Researcher: The target is a bacterial TNase-like domain-containing protein, with this sequence: MFDTIRGSVSSVIDGDTFDMNISHVGNHNRYKYNSIERVRLADIDKPELNTISGQRSKLLLQLKLLSKEVRCLIQARDEYGRVVAKVHILN

The starting minibinder is: NKKKKSEEEEEEEREVMRSLYSMVLKVADKEAKEANSKKSRRIAEEFKRELSRKYKRAIARGKSLESLVRVFLREFKKFLRRLKAAALQ

Structure prediction before any mutation:
Amino acid sequence: MFDTIRGSVSSVIDGDTFDMNISHVGNHNRYKYNSIERVRLADIDKPELNTISGQRSKLLLQLKLLSKEVRCLIQARDEYGRVVAKVHILN
Amino acid sequence: NKKKKSEEEEEEEREVMRSLYSMVLKVADKEAKEANSKKSRRIAEEFKRELSRKYKRAIARGKSLESLVRVFLREFKKFLRRLKAAALQ
């Protein structure tokens, strides 16, 4: 069973990465989480990496997450310490 | 080799701007559908009209891509607030 965290999106870094402020952590989580975590979207097919595709991917994520709360199902941390998660929008 | 933008680089940037604008319009339609309120269609039409005006003005003024994206996000945030307010009625 995956850990869960919930909170508000504070900034979008690129098309698959955003920062969130943690407001709630799951009751039976295996790991501890900071008050702010950088989240990478799991198993998402990124558009081809070019100027148009990269800018479109980032803006799309910004629009989807603007003023939203999210719940994340944590799969892992990557080598940079980011939380790799499936993300569900709550609003 | 010139260090200033070529016409090709300007056209590529313009293509990115058009692509982003088109995407914002599509996402706005999806949000209005999901909001499913009596006013959501009207709110989306008003947003699109205002966004079109600001987009054309930004292009005419030669605004940067970054500046244009900030305009899109600001207008979209206002749009979402209007949708939410309408859904509470």

Modeller: All structures and binding effects here are predicted, not measured, and may be mistaken.

Researcher: Are the binder mutations E15F and V24L likely to harm binding?

Modeller: Yes, likely very harmful. In the starting design, our reference, E15 has no steady target contact and V24 only grazes target L59 and L63. The mutant cannot be placed reliably on the target, and those sparse contacts don't explain why.

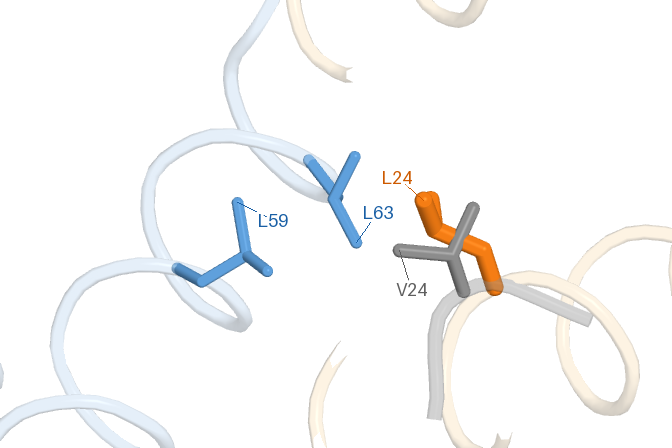
V24L near target L59 and L63, with the old side chain gray, the new one orange and target residues blue. Dashes in these pictures mark polar contacts in a single prediction; the description keeps to bonds found in a majority of the models.

Researcher: How would you classify M23L with L73F: enhancing, neutral or detrimental?

Modeller: Strongly detrimental to predicted affinity. Binder M23 rests on target R56, L59 and L60, and binder L73 on target L59 and Q62. Both replacements are hydrophobic, yet no convincing complex emerges, so shape may matter here.

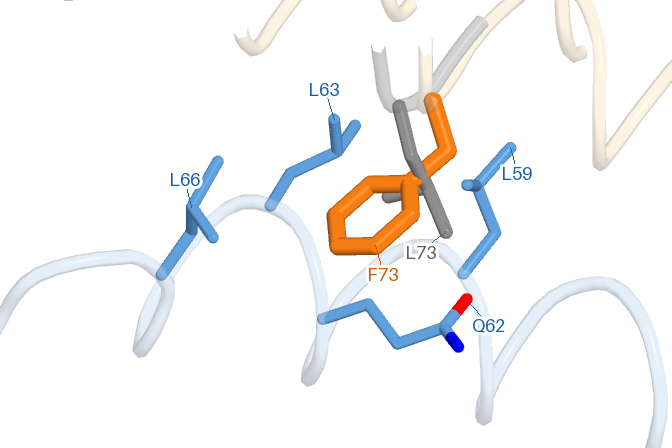
L73F beside target L59, Q62, L63 and L66.

Researcher: Do V16A, V27A, L73N and K77R make the binder less effective?

Modeller: Yes, less effective in the prediction. A16 loses valine's contacts with target I52 and Q55, while N73 hydrogen-bonds to target Q62 but leaves L59. A27 and R77 keep their partners, target L63 and L66. Lost hydrophobic contact may be responsible, though the binder also shifts.

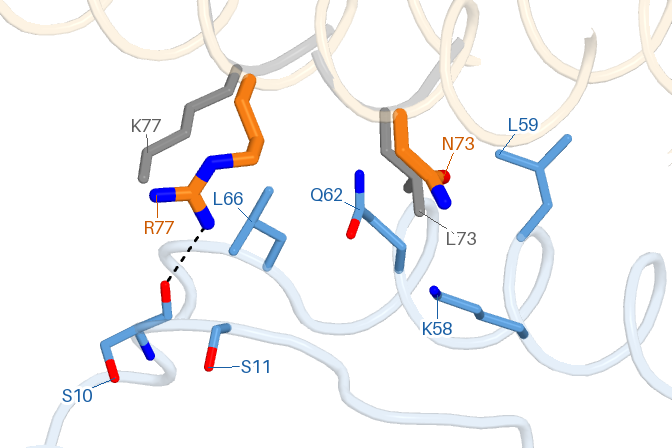
L73N and K77R with target K58, L59, Q62 and L66.

Researcher: Does V16W with S19N cost us any binding?

Modeller: Yes, much of the predicted binding is lost. V16 sits against target I52 and Q55, and S19 hydrogen-bonds to target R56. The mutant has no dependable placement. Tryptophan may be too bulky, but its effect isn't isolated.

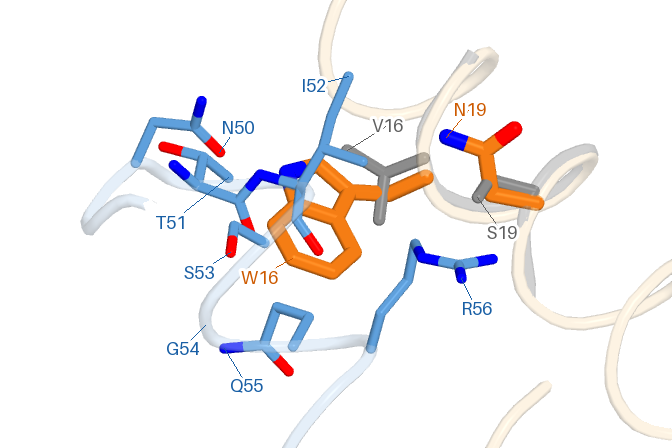
V16W and S19N near target I52, Q55 and R56.

Researcher: Is K77R alone likely to be harmful?

Modeller: No, likely neutral. Either long, positive side chain lies against target L66. The starting design remains the reference.

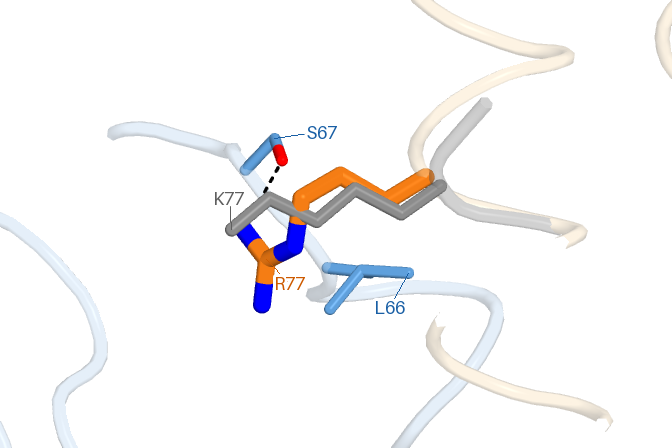
K77R beside target L66 and S67.

Researcher: Is S19E with V69P enhancing, neutral or detrimental?

Modeller: Predicted to be severely detrimental. E19 loses serine's hydrogen bond to target R56 and finds no steady partner. V69 skims target L59 and Q62, whereas P69 meets Q55, and binder V27 leaves target L63. Proline may distort the binder's third helix.

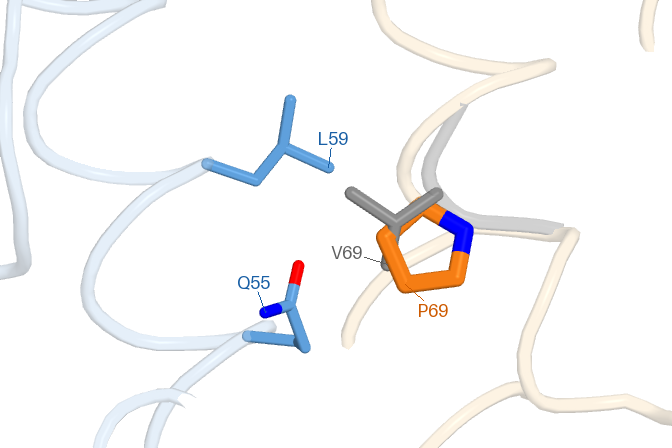
V69P with target Q55 and L59.

Researcher: Do S19E, V27A, L73G and K77R render the binder less effective?

Modeller: No, it is predicted to be more effective, and this mutant becomes the reference. E19 now forms a salt bridge with target R56, and A27 still touches target L63. G73 gives up leucine's packing, and R77 only brushes target L66. The binder shifts, bringing its E12 and L65 onto target I52 and its V24 onto target L59. Removing bulk at 73 may let the charges pair, but no mutation can take sole credit.

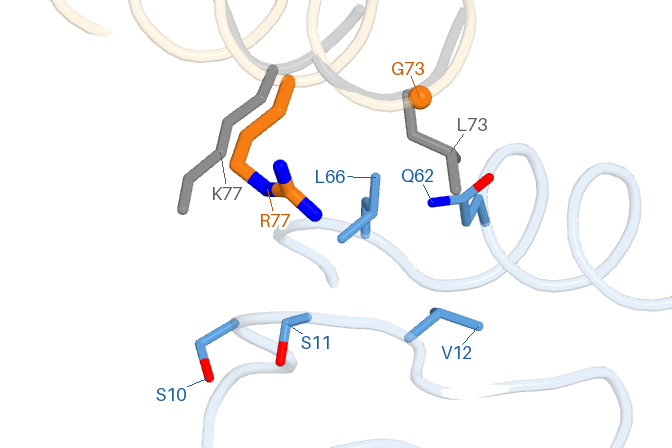
L73G and K77R near target S10, S11, Q62 and L66.

Researcher: Is there a binding cost to V24Y, A27N, L65K and G73K?

Modeller: Yes, a large predicted loss. Binder V24 and A27 cover target L63, binder L65 meets target I52 and Q55, and G73 makes little contact. The mutant finds no credible pose, plausibly because bulky or polar groups now face a hydrophobic surface.

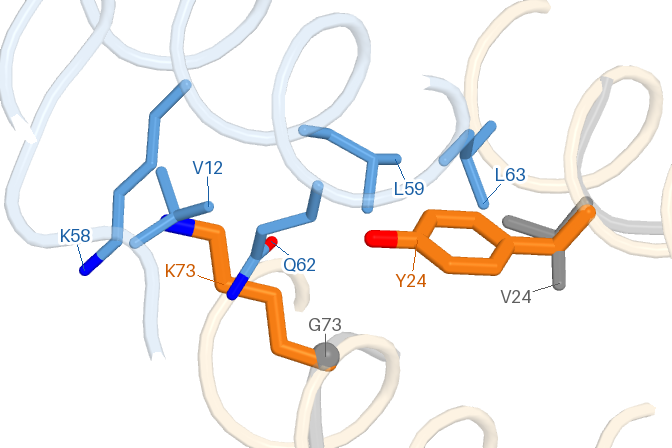
G73K and V24Y with target K58, L59, Q62 and L63.

Researcher: Is L20F with L65K likely to hurt?

Modeller: Yes, likely a great deal. Binder L20 lies against target R56 and L59, and binder L65 against target I52 and Q55. With a rigid ring and a charge replacing these leucines, no reliable complex is found. Either could be responsible.

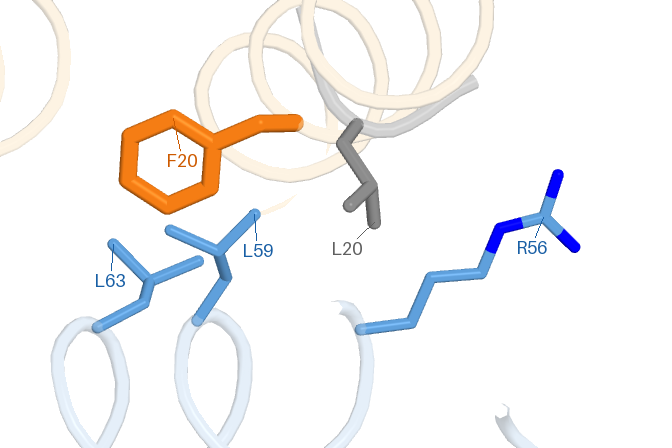
L20F beside target R56, L59 and L63.

Researcher: How do you classify A58I?

Modeller: Enhancing, as modelled, so it joins the reference. Neither side chain at this position in the binder's second helix steadily touches the target. Elsewhere, binder L20 gains target L60, and binder V69 gains target K58 and L59. The effect seems indirect, perhaps through the binder's internal packing.

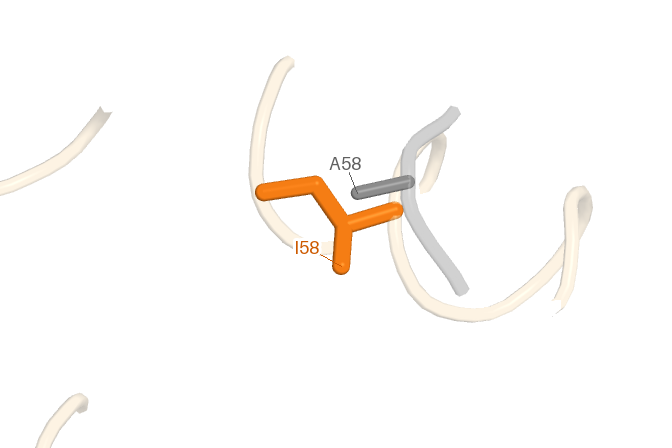
A58I, with no target residue close enough to draw.

Researcher: Do E9R, A27L, L65I and V69Y leave the binder less effective?

Modeller: Yes, far less by prediction. E9 hardly reaches target I52, but binder A27 meets target L63, binder L65 meets target I52 and Q55, and V69 covers target Q55, K58 and L59. The mutant's placement is uncertain. Leucine and tyrosine may overcrowd these sites.

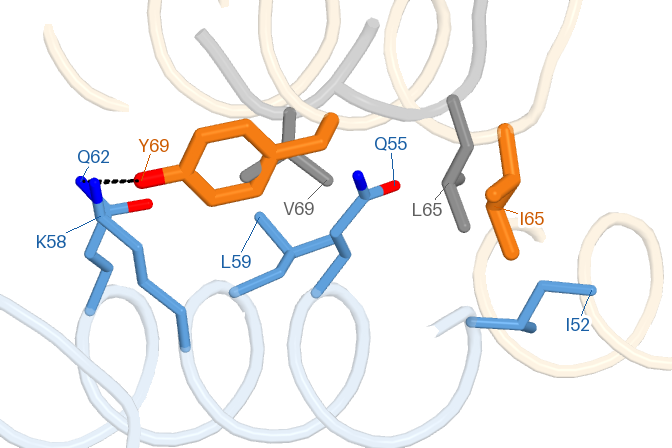
V69Y and L65I with target I52, Q55, K58, L59 and Q62.

Researcher: Do E13D and E34V cost us anything?

Modeller: Yes, computed binding falls sharply. E13 and E34 only graze target I52 and K68, respectively, and neither replacement holds a contact. Binder E12 also loses target I52, and V69 loses target K58. These modest changes don't fully explain the drop.

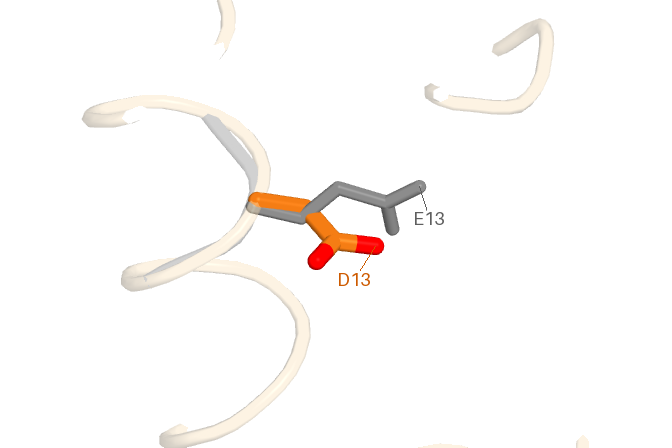
E13D, with no target residue near enough to show.

Researcher: Is E12A with E13D likely to be harmful?

Modeller: Yes, likely very harmful. A12 loses glutamate's contact with target I52, which D13 scarcely touches. Binder V24 and V69 also lose target L59 and K58, respectively. E13D is a suspect, being shared with the previous mutant, but neither isolates it.

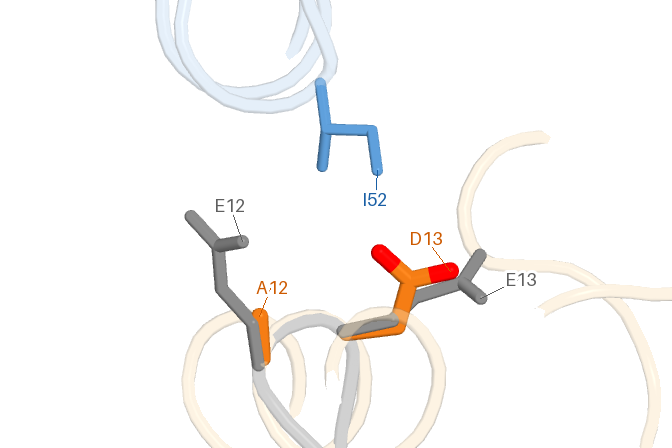
E12A and E13D near target I52.

Researcher: Would you call E66A enhancing, neutral or detrimental?

Modeller: About neutral for predicted affinity, and the reference keeps E66. Alanine touches target Q55 as glutamate does, suggesting the charge is dispensable.

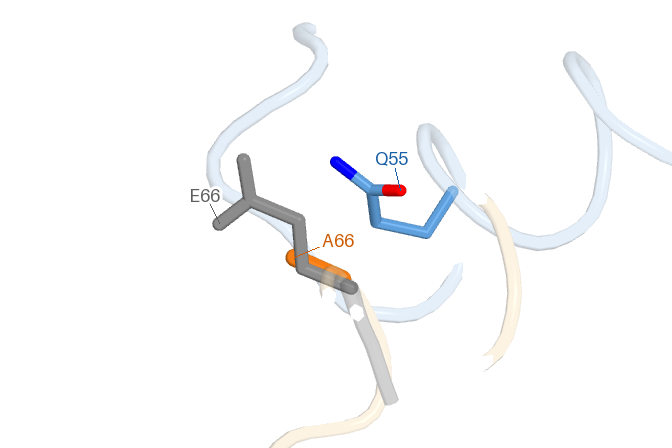
E66A beside target Q55.

Researcher: Does E12H with E19L make binding less effective?

Modeller: Yes, it is expected to be much less effective. E12 rests on target I52, and E19 pairs with target R56. Leucine cannot form that salt bridge, which may partly explain why the mutant has no convincing pose.

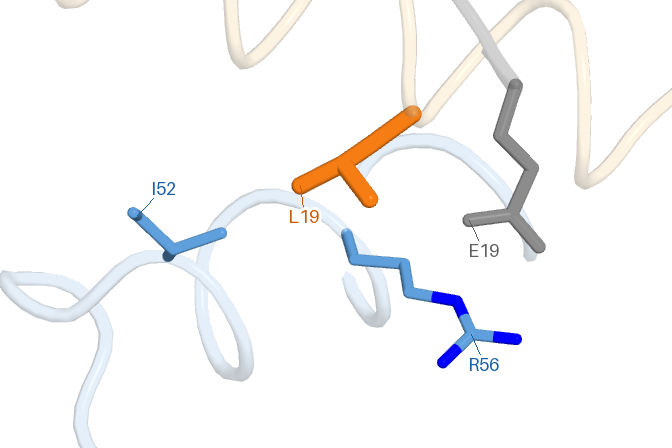
E19L with target I52 and R56.

Researcher: Do we give up any binding with E13P and V69T?

Modeller: Yes, predicted binding drops. P13 engages target I52 more than glutamate does, and T69 hydrogen-bonds to target Q55, keeping L59 but losing K58. Binder E12 and L20 also leave target I52 and L60, respectively. The gains apparently don't repay the lost packing.

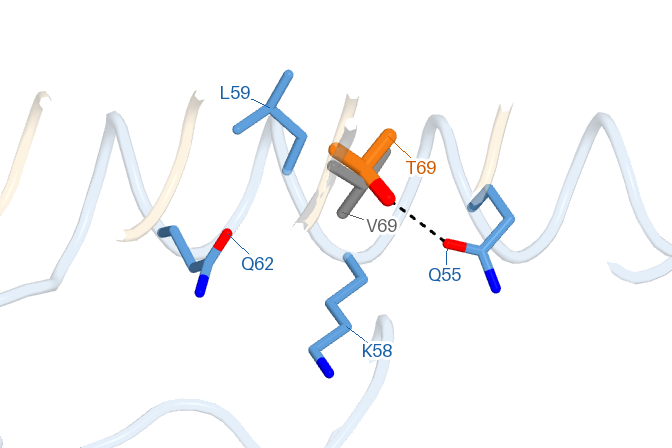
V69T near target Q55, K58, L59 and Q62.

Researcher: Is L20R likely to damage binding?

Modeller: Yes, likely severely. L20 nestles among target R56, L59 and L60, whereas R20 holds no steady contact and the binder adopts a different pose. A positive charge probably fits poorly between leucines and another arginine.

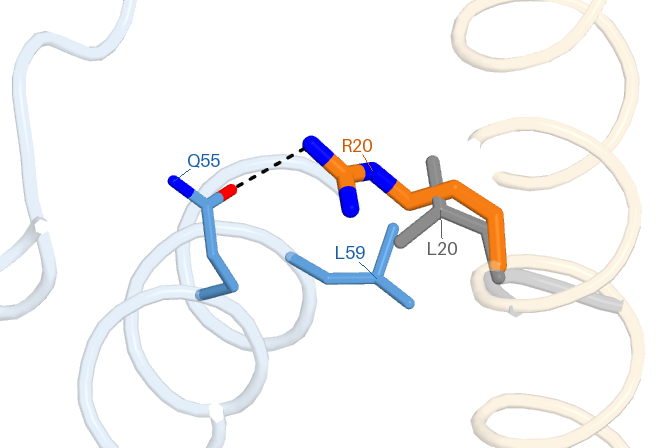
L20R with target Q55 and L59.

Researcher: Which class does V24A with E31R fall into?

Modeller: Enhancing, by prediction, and both enter the reference. A24 keeps target L63 but releases L59. R31 trades glutamate's salt bridge with target K68 for hydrogen bonds to the backbone of target L63, K64 and L66, where a helix ends and carbonyls can accept them. It also lies against the like-charged K68, but binder E34 takes over the salt bridge, perhaps easing the repulsion. The two mutations' contributions aren't separated.

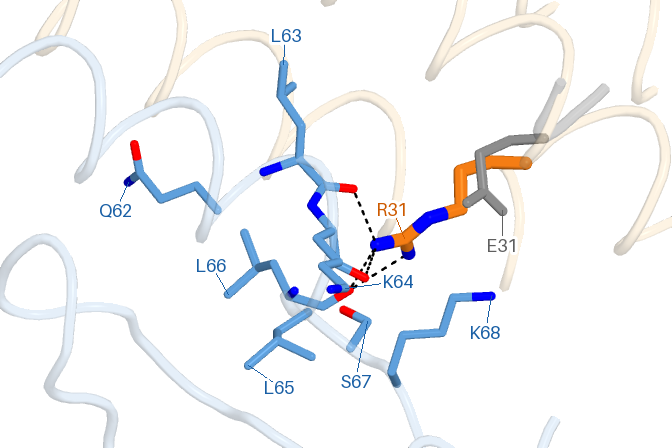
E31R beside target L63, K64, L66 and K68.

Researcher: Does R31E with F76L render the binder less effective?

Modeller: Yes, far less effective as modelled. E31 touches target L66 and hydrogen-bonds to S67, but arginine's backbone bonds are gone. L76 keeps phenylalanine's contact with target L63, while binder A24 and A27 lose theirs. This suggests R31 matters, though F76L may contribute.

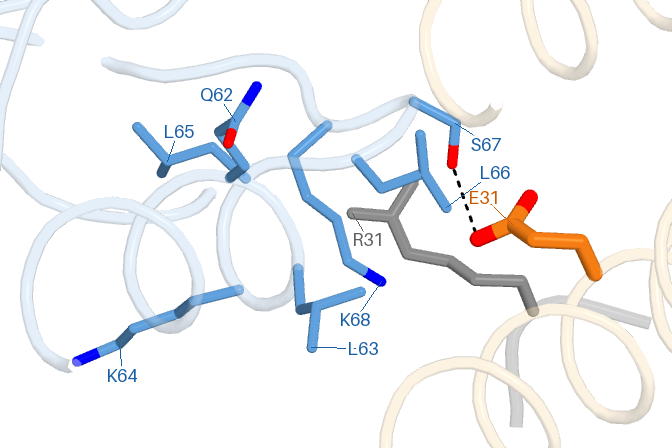
R31E near target L63, K64, L66, S67 and K68.

Researcher: Which design is best overall?

Modeller: The one carrying S19E, V24A, V27A, E31R, A58I, L73G and K77R. It has a confidently modelled interface and is predicted to bind far better than the start.

Its sequence is: NKKKKSEEEEEEEREVMRELYSMALKAADKRAKEANSKKSRRIAEEFKRELSRKYKRIIARGKSLESLVRVFGREFRKFLRRLKAAALQ

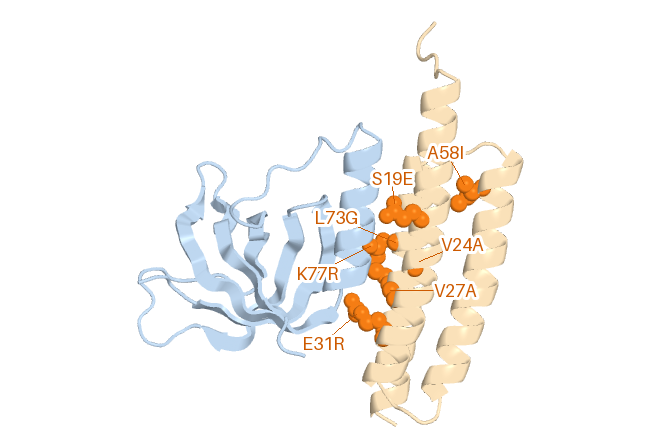
The final complex, with the target pale blue, the binder pale orange and mutated side chains as orange spheres.

Researcher: What does this target want from a binder?

Modeller: The predictions favor hydrophobic cover along target I52, L59, L60, L63 and L66. The binder supplies V16, L20 and M23 from its first helix, and L65, V69, F72, F76 and L80 from its third, with the clearest evidence for L20. Polar anchors flank this strip: binder E19 pairs with target R56, R31 bonds to the target backbone, and E34 pairs with target K68.

Small residues at binder positions 24, 27 and 73 suit the favored pose, although each arrives with other mutations, and isoleucine at 58 appears to help indirectly. Binder position 66 tolerates alanine.

The predictions argue against arginine at binder position 20. Less certainly, because the mutations come in groups, they disfavor large aromatics at 16, 20, 24, 69 or 73, lysine at 65, aspartate at 13, proline in the contacting helices, and removing the anchors at 19 or 31.